# A helical minibinder on a RimI-like acetylase

The binder covers a patch of exposed strands, flanked by loops and a helix, on a ribosomal protein S18 acetylase RimI-like enzyme from Actinomycetes. This surface mixes aromatic and methionine side chains with charged residues and a glycine-rich turn.

Target sequence: MDLDLRLAGADDWEAFRALRLRALVDSPDAFGATLAEARSQPESVWRERVDGSAGPVVLARLGGVPVGMGGLYVPEGGDRSMVWGMWVAPEARGRGVADAIVRRLVTESERFGRPVELHVTDGNDGARRLYERNGFVDTGQRERVRAGSALMMGTLRLRD

Starting binder, 64 residues: QSIAEELLEIIEELNEMLFKAQKILFFYYDRGSKGAKNLRKFIRDAQKELKKFKKELKKELKKQ

Predicted complex (target, then binder):
Amino acid sequence: MDLDLRLAGADDWEAFRALRLRALVDSPDAFGATLAEARSQPESVWRERVDGSAGPVVLARLGGVPVGMGGLYVPEGGDRSMVWGMWVAPEARGRGVADAIVRRLVTESERFGRPVELHVTDGNDGARRLYERNGFVDTGQRERVRAGSALMMGTLRLRD
Amino acid sequence: QSIAEELLEIIEELNEMLFKAQKILFFYYDRGSKGAKNLRKFIRDAQKELKKFKKELKKELKKQ
């Protein structure tokens, strides 16, 4: 099966939502939002998350089936961008899908002329290795995954 | 360390906090309240002014 990576538009919001909800079920500690918070969001929020207005979102498909995602958050007025929402379905792991998504987001980031950051949850060594082999370096900065959580994450930054 | 270098460090700290606020407003508090809209604008305006002053400080350091 061929891997197809495409930039999402607003009409991809259902595929994006489905992947996002699977990601929260599969790895609840790896993401900043809870499943309950995500399920409660209206269609308009999901469309906004993927329509490109806050930065590009990549959807990966195998044989037409959505299997992975990742986005680049590029806030208006900000001095940096952030990779977010990275997830690959278990059935598509071990095929280089996550590496392909990260490389695409790094390529997309070049037009914004900003440093690129991301967060890796403590203990997620697989994600850390993925990002490090794709040019990200640990900054030493740490913060909570979300308010009230004991779970911490570190910040990695894309090497010049 | 020169005063310009100290100010550049402070600007980086401010940008870190402003970026954290942007993340929270976008990912967790994506609501149309007047207060949230005002805070988003305040953040953008602050970032704009910090960029201008950062450029000024960098020019000053190159003259040294």
């Amino acid at each position: 099966m061929d891997l197809d990576l495409r930039l999402a538009g607003a009409d991809d919001w259902e595929a994006f939502r489905a992947l996002r909800l699977r990601a929260l079920v599969d790895s609840p500690d790896a993401f900043g939002a809870t499943l309950a918070e995500a399920r409660s969001q209206p269609e308009s929020v999901w469309r906004e998350r993927v329509d490109g207005s806050a930065g590009p979102v990549v959807l990966a498909r195998l044989g037409g089936v959505p299997v992975g995602m990742g986005g680049l958050y590029v806030p208006e007025g900000g001095d940096r961008s952030m990779v977010w929402g990275m997830w690959v379905a278990p059935e598509a792991r071990g095929r280089g899908v996550a590496d392909a998504i990260v490389r695409r987001l790094v390529t997309e980031s070049e037009r914004f002329g900003r440093p690129v950051e991301l967060h890796v949850t403590d203990g997620n060594d697989g994600a850390r290795r993925l990002y490090e082999r794709n040019g990200f370096v640990d900054t030493g900065q740490r913060e909570r995954v979300r308010a009230g959580s004991a779970l911490m994450m570190g910040t990695l930054r894309l090497r010049d | 360390q020169s005063i310009a270098e100290e100010l550049l460090e402070i600007i980086e700290e401010l940008n870190e906090m402003l970026f954290k606020a942007q993340k929270i407003l976008f990912f967790y508090y994506d609501r149309g309240s007047k207060g949230a809209k005002n805070l988003r604008k305040f953040i953008r305006d602050a970032q704009k002014e910090l960029k201008k002053f950062k450029k000024e400080l960098k020019k000053e350091l190159k003259k040294q």

The binder's first helix lies across target strand residues Y73, M82 and W84, between R49 on a target helix and the loop running from P75 to R80. Its second helix also touches that loop. All structures here are predictions, and effects on binding are computed from them rather than measured. Each variant is built from and compared with the parent, the best design up to that point.

## The far end of helix 1 and its neighbours

The mutation F26->I is predicted to destabilize the complex severely. In the parent, the binder's F26 rests against target R49, A54 and Y73 and makes a backbone hydrogen bond to R49. With isoleucine, no reliable binding pose emerges. A short, branched side chain probably cannot replace a flat ring between an arginine and a tyrosine.

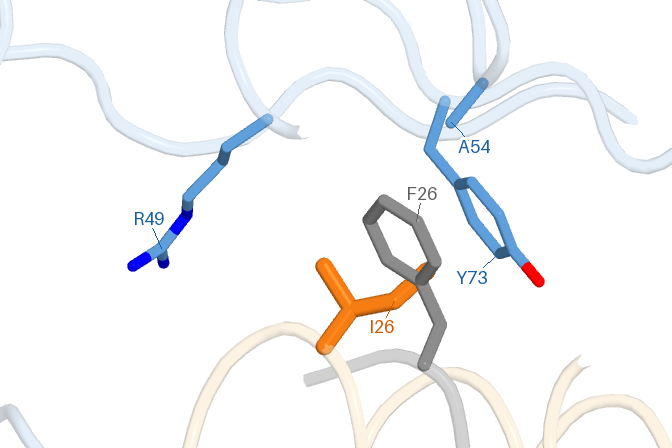
F26->I beside target R49, A54 and Y73, with the old side chain gray, the new one orange and target residues blue, as in all close-ups. Here and below, any dashes link polar atoms that lie close in one sampled model; the description keeps to bonds found in a majority of the models.

Q22->Y also gives a far poorer predicted binder. The binder's glutamine lies against target P75 and hydrogen bonds to the backbone of target E76, while a backbone hydrogen bond links it to target Y73. The variant cannot be placed with confidence, perhaps because a rigid ring is too bulky so close to the target's main chain.

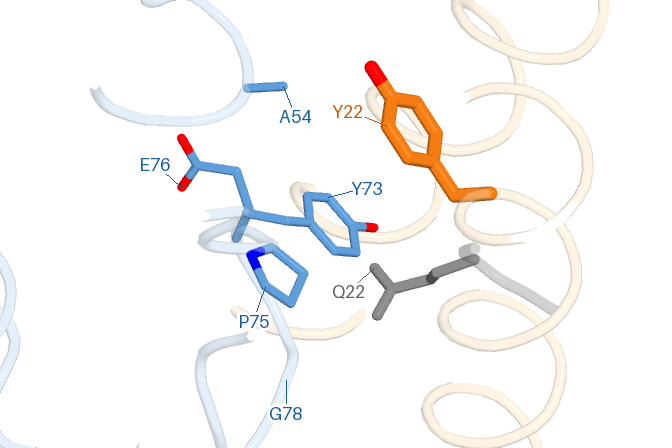
Q22->Y near target Y73, P75 and E76.

Together, Q22->L and Q47->R are predicted to impair binding. Leucine keeps the contacts with target Y73 and P75 but has no polar tip to bond with E76. The new arginine hydrogen bonds to the backbone of target G77 and forms a salt bridge with D79, yet also approaches the positive R80. Meanwhile, the binder's F19 loses touch with target Y73 and P75. Either mutation could be responsible.

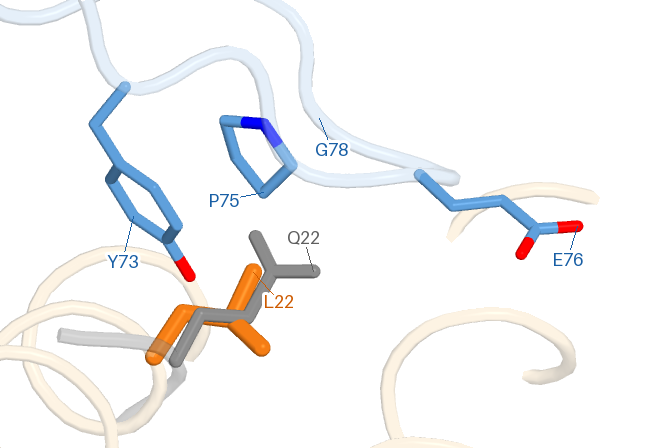
Q22->L near target Y73, P75 and E76.

With F26->M, predicted affinity is lower. Methionine still reaches target A54 and Y73 and keeps the backbone hydrogen bond to R49, but no longer packs against that arginine. Binder residues Q22 and F27 also lose their backbone hydrogen bonds to the target. A flexible chain seems to fill only part of the ring's role.

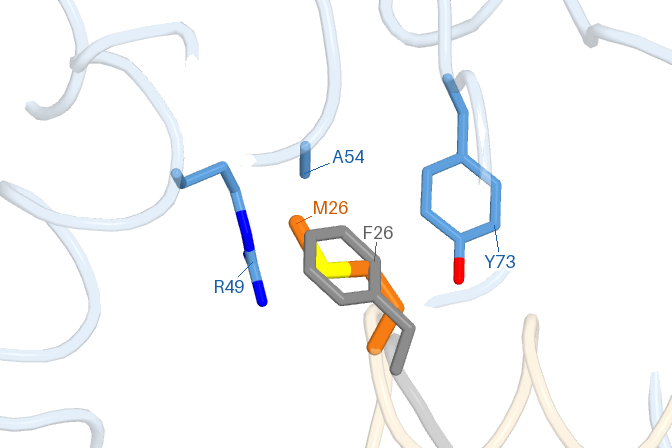
F26->M among target R49, A54 and Y73.

The variant combining F27->V and R44->K underperforms in silico. The binder's F27 spans target Y73, M82 and W84 and has a backbone hydrogen bond to R49; valine gives up all of this and touches only target G32. Lysine preserves the salt bridge to target E76, so the lost hydrophobic cover is the likelier cause, though the mutations are not tested apart.

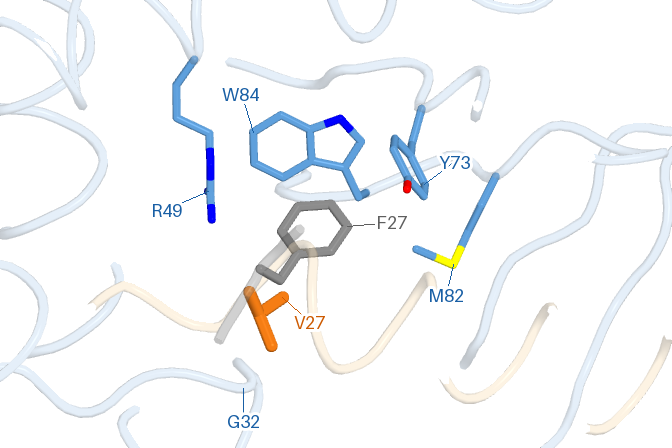
F27->V with target G32, R49, Y73, M82 and W84.

Pairing F26->L with R44->K is predicted to impair binding greatly. There is no dependable pose in which to inspect the contacts. Lysine's share is unknown, but the result fits the idea that aliphatic side chains substitute poorly for the ring against target R49 and Y73. The starting design remains the parent.

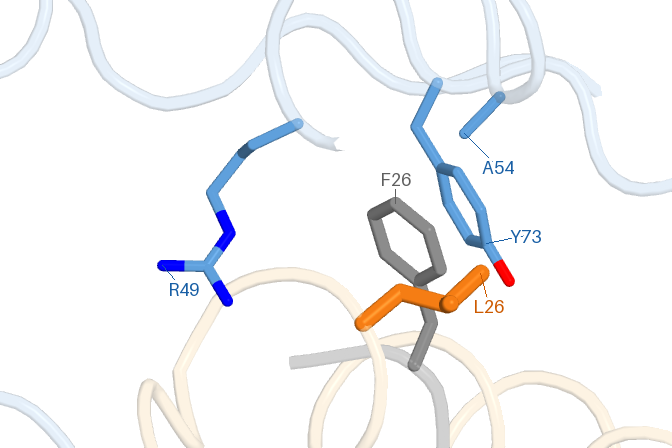
F26->L beside target R49, A54 and Y73.

## The middle of helix 1 and the target's glycine-rich loop

E16->D is predicted to stabilize the complex. The binder's glutamate forms a salt bridge with target R80 but also lies near the negative E117. Aspartate, shorter by a methylene group, keeps the bridge without that close approach, which plausibly relieves repulsion. This variant becomes the parent.

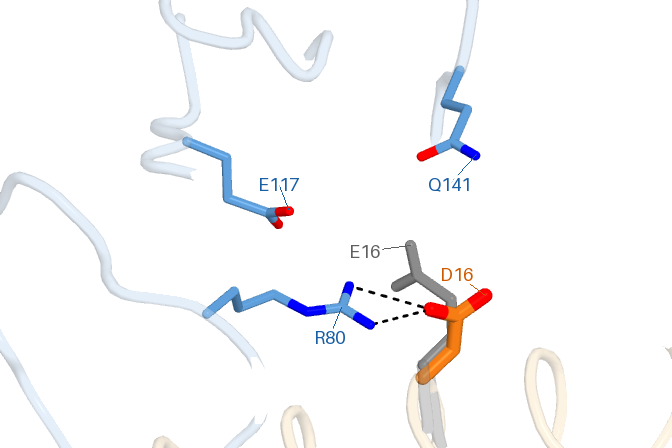
E16->D near target R80 and E117.

Predicted affinity falls sharply with Q22->F, and the model finds no convincing pose. Phenylalanine cannot make glutamine's side-chain hydrogen bond to the backbone of target E76. Since tyrosine fares just as badly, ring bulk beside target P75 looks like the shared problem.

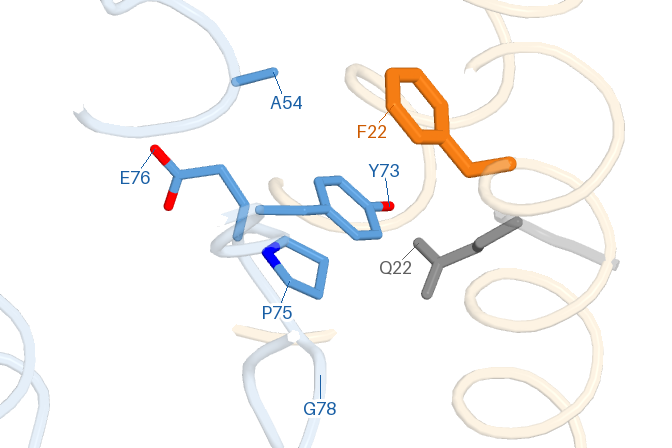
Q22->F near target Y73, P75 and E76.

The F19->D variant is a much poorer predicted binder. The binder's F19 nestles among target Y73, P75, M82 and R80, and without it the pose becomes uncertain. Aspartate might seem a natural partner for R80, but it offers little nonpolar surface and is costly to remove from water.

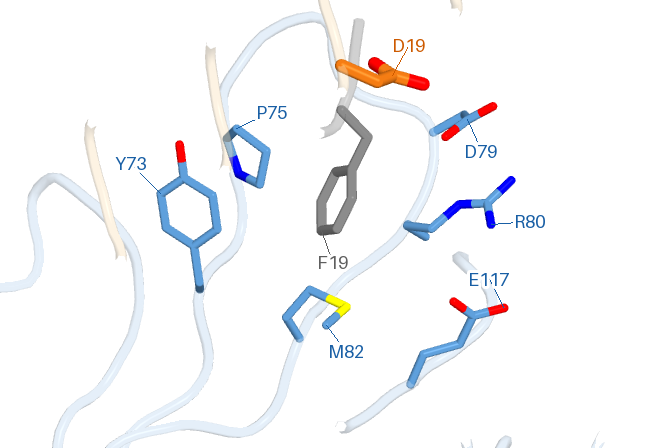
F19->D among target Y73, P75, R80 and M82.

F19->E likewise underperforms by a wide margin in silico, again without a trustworthy pose. Glutamate's extra reach evidently does not make up for the ring's packing against target Y73, P75 and M82.

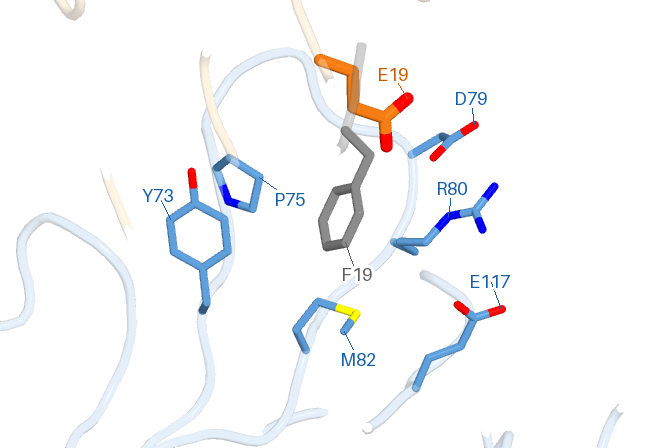
F19->E among target Y73, P75, R80 and M82.

Placing a positive charge there, F19->R, is predicted to destabilize the complex heavily and also leaves the pose unresolved. Arginine could be repelled by target R80, but charges of both signs fare badly. The simpler inference is that this site needs a hydrophobic occupant.

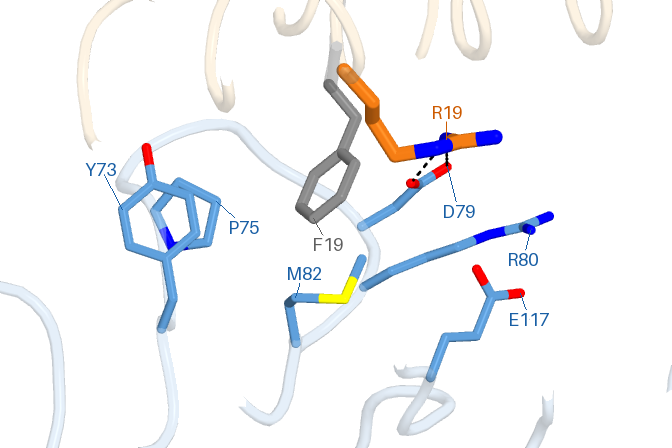
F19->R among target Y73, P75, R80 and M82.

N15->Y leaves predicted affinity essentially unchanged. Tyrosine leans on target D79 just as asparagine does, and elsewhere the binder's F26 picks up a contact with target E48. The larger side chain finds no new partner of its own, which may explain the lack of benefit. The parent still carries only E16->D.

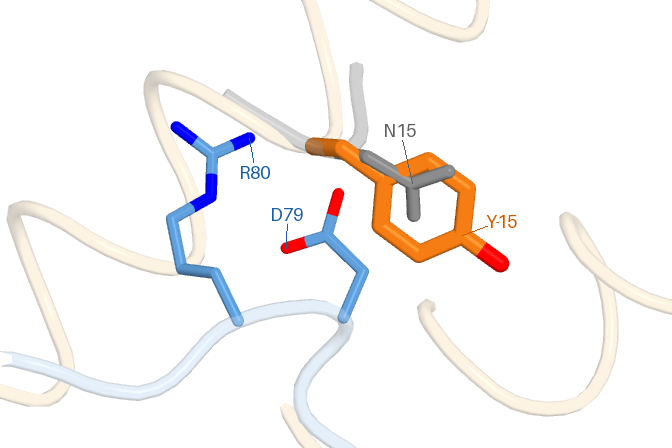
N15->Y next to target D79 and R80.

## Across the target's strands

The combination of K23->R and D30->P performs on a par with the parent in silico. The binder's lysine contacts target Y73 and M82 and hydrogen bonds to H119; arginine lies against M82 and H119 and forms a salt bridge with E143. Proline touches target V45, shedding both aspartate's salt bridge to R49 and its unfavorable closeness to E48. The binder's R31 now pairs with target E48, while its F19 and F27 slip off target Y73. Gains and losses may cancel, and neither mutation is kept here.

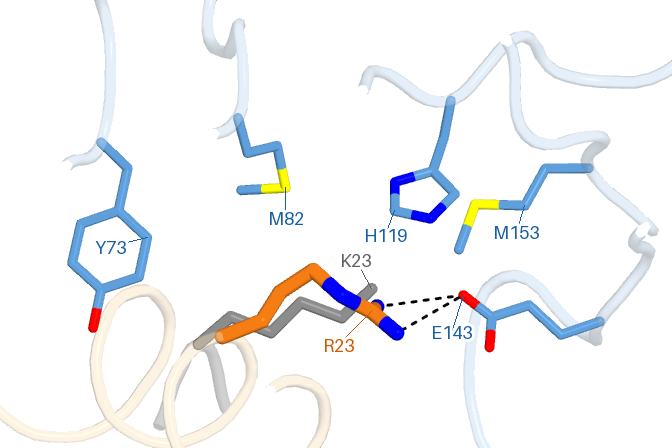
K23->R with target Y73, M82, H119 and E143.

K20->W with F27->L yields a poorer predicted binder. Tryptophan settles against target E143 and M153, where lysine only grazes E143. Leucine keeps target M82 and W84 but does not reach Y73, and the binder's F19 loses Y73 and M82 too. New packing at the edge apparently fails to repay a looser center, although the blame cannot be divided between the mutations.

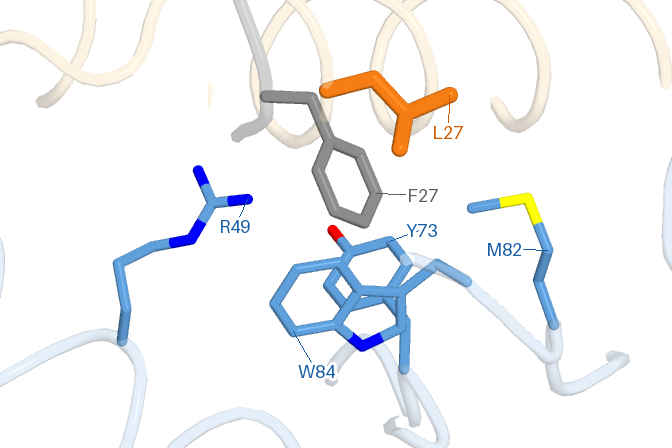
F27->L near target Y73, M82 and W84.

Introducing K23->R and F26->Y together is predicted to improve binding. Arginine again trades the hydrogen bond to target H119 for packing against it and a salt bridge to E143. Tyrosine retains the ring's contacts with target R49, A54 and Y73, keeps the backbone hydrogen bond, and adds a side-chain hydrogen bond to R49. Adding a polar group while preserving the ring is a plausible source of the gain, but F26->Y is never tested alone, so the credit belongs to the pair. Both join E16->D in the new parent.

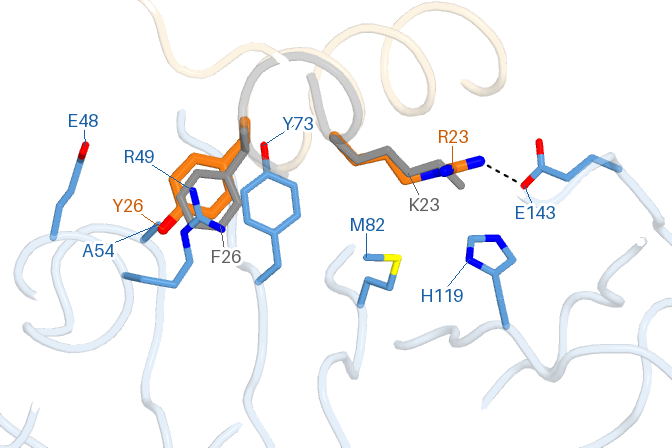
K23->R and F26->Y with target R49, A54, Y73, M82, H119 and E143.

## The binder's loop and helix 2

R31->K plus Q47->T makes little difference to predicted binding. Neither side chain at binder position 31 holds a lasting contact with the target. Threonine touches target G78 and D79 instead of G77, while the binder's Q22 loses its hydrogen bond to target E76. That bond therefore seems dispensable in this setting, and size may matter as much as polarity at position 22.

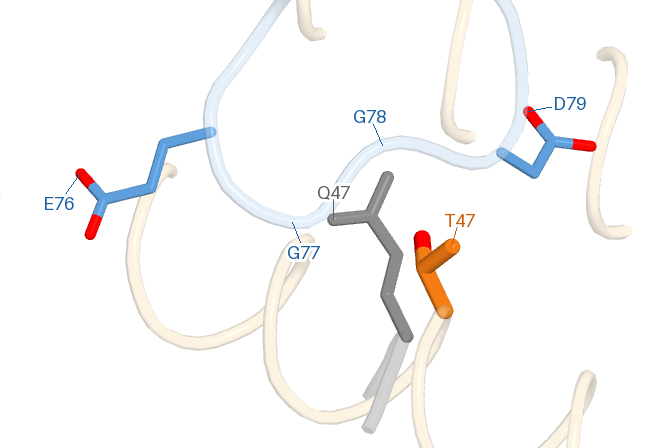
Q47->T beside target G77, G78 and D79.

On its own, D30->P is about neutral in silico. In this parent the binder's aspartate only brushes target V45, and proline makes no persistent contact. The binder's R31 comes near the like-charged target R49, and its K20 loses a salt bridge to target E143, with no evident net cost.

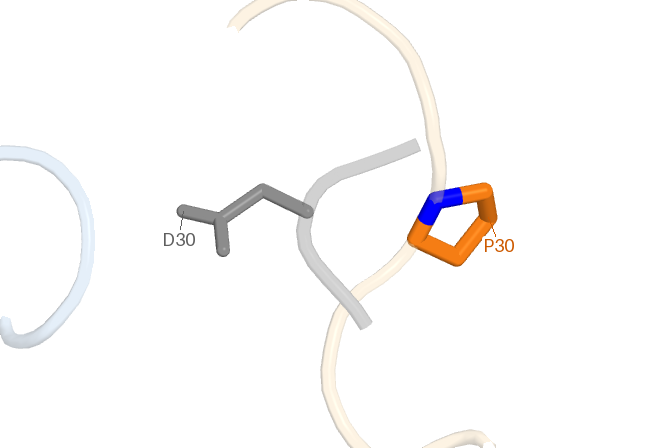
D30->P, with the old binder laid onto the new pose and no target residue close enough to draw.

Predicted affinity holds steady with K58->R. This helix 2 position does not engage the target with either side chain, and the charge is conserved, so little change is expected.

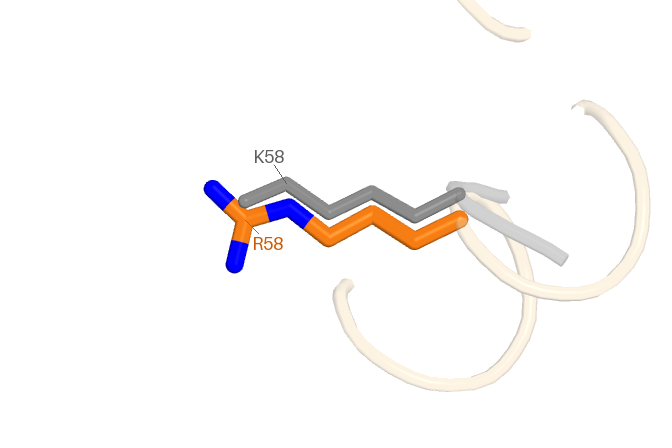
K58->R, with no target residue close enough to draw.

Q47->K is predicted to impair binding. Lysine keeps glutamine's contact with target G77 and adds G78, so the contacts do not explain the decline. The earlier variant with arginine here also underperforms, hinting that a long, positive side chain suits this spot poorly. The parent is retained.

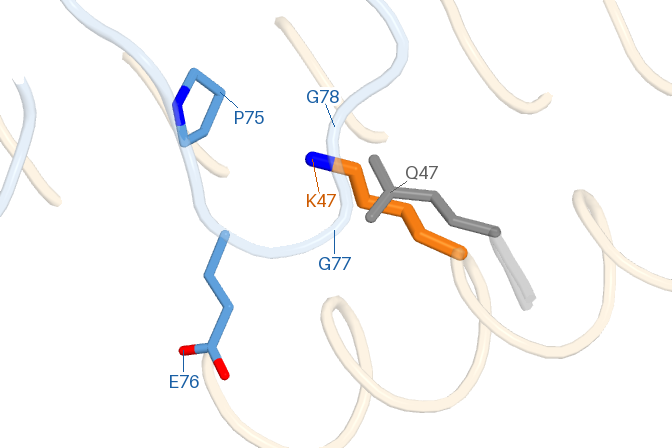
Q47->K beside target G77 and G78.

## What this target wants from a binder

The best design carries E16->D, K23->R and F26->Y. It outperforms the starting design in silico, and its interface is modelled with confidence.

Final binder: QSIAEELLEIIEELNDMLFKAQRILYFYYDRGSKGAKNLRKFIRDAQKELKKFKKELKKELKKQ

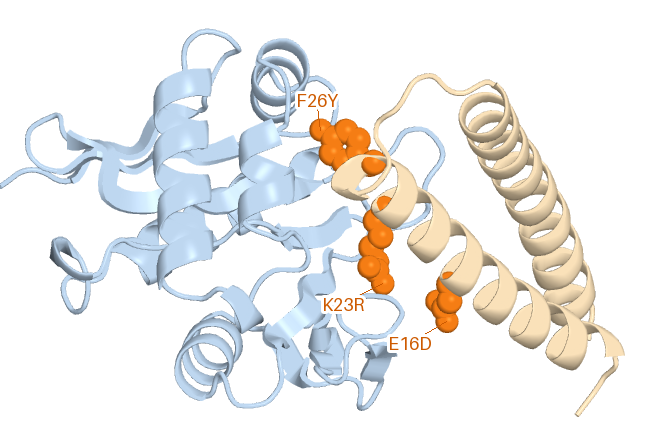
The final complex, with the target pale blue, the binder pale orange and the side chains that differ from the start shown as orange spheres.

The predictions favor an aromatic core on helix 1, gathered around target Y73. Binder position 19 wants phenylalanine against target Y73, P75, R80 and M82, rather than a charge of either sign. Position 26 wants a flat ring beside target R49, with tyrosine's added hydrogen bond featuring in the best design. Phenylalanine is also preferred at position 27, over target M82 and W84, though the evidence comes from paired mutations. Aliphatic replacements at 26 and 27 are best avoided.

Around that core, the models favor slender or charged side chains matched to their neighbours. Binder position 22 suits glutamine against the target loop, and aromatic rings there are strongly disfavored. A short acid at 16 pairs with target R80 while avoiding E117, and basic residues at 20 and 23 meet target E143. Binder positions 15, 30, 31 and 58 tolerate the changes tried without predicted gain, while position 47 is best kept neutral and polar.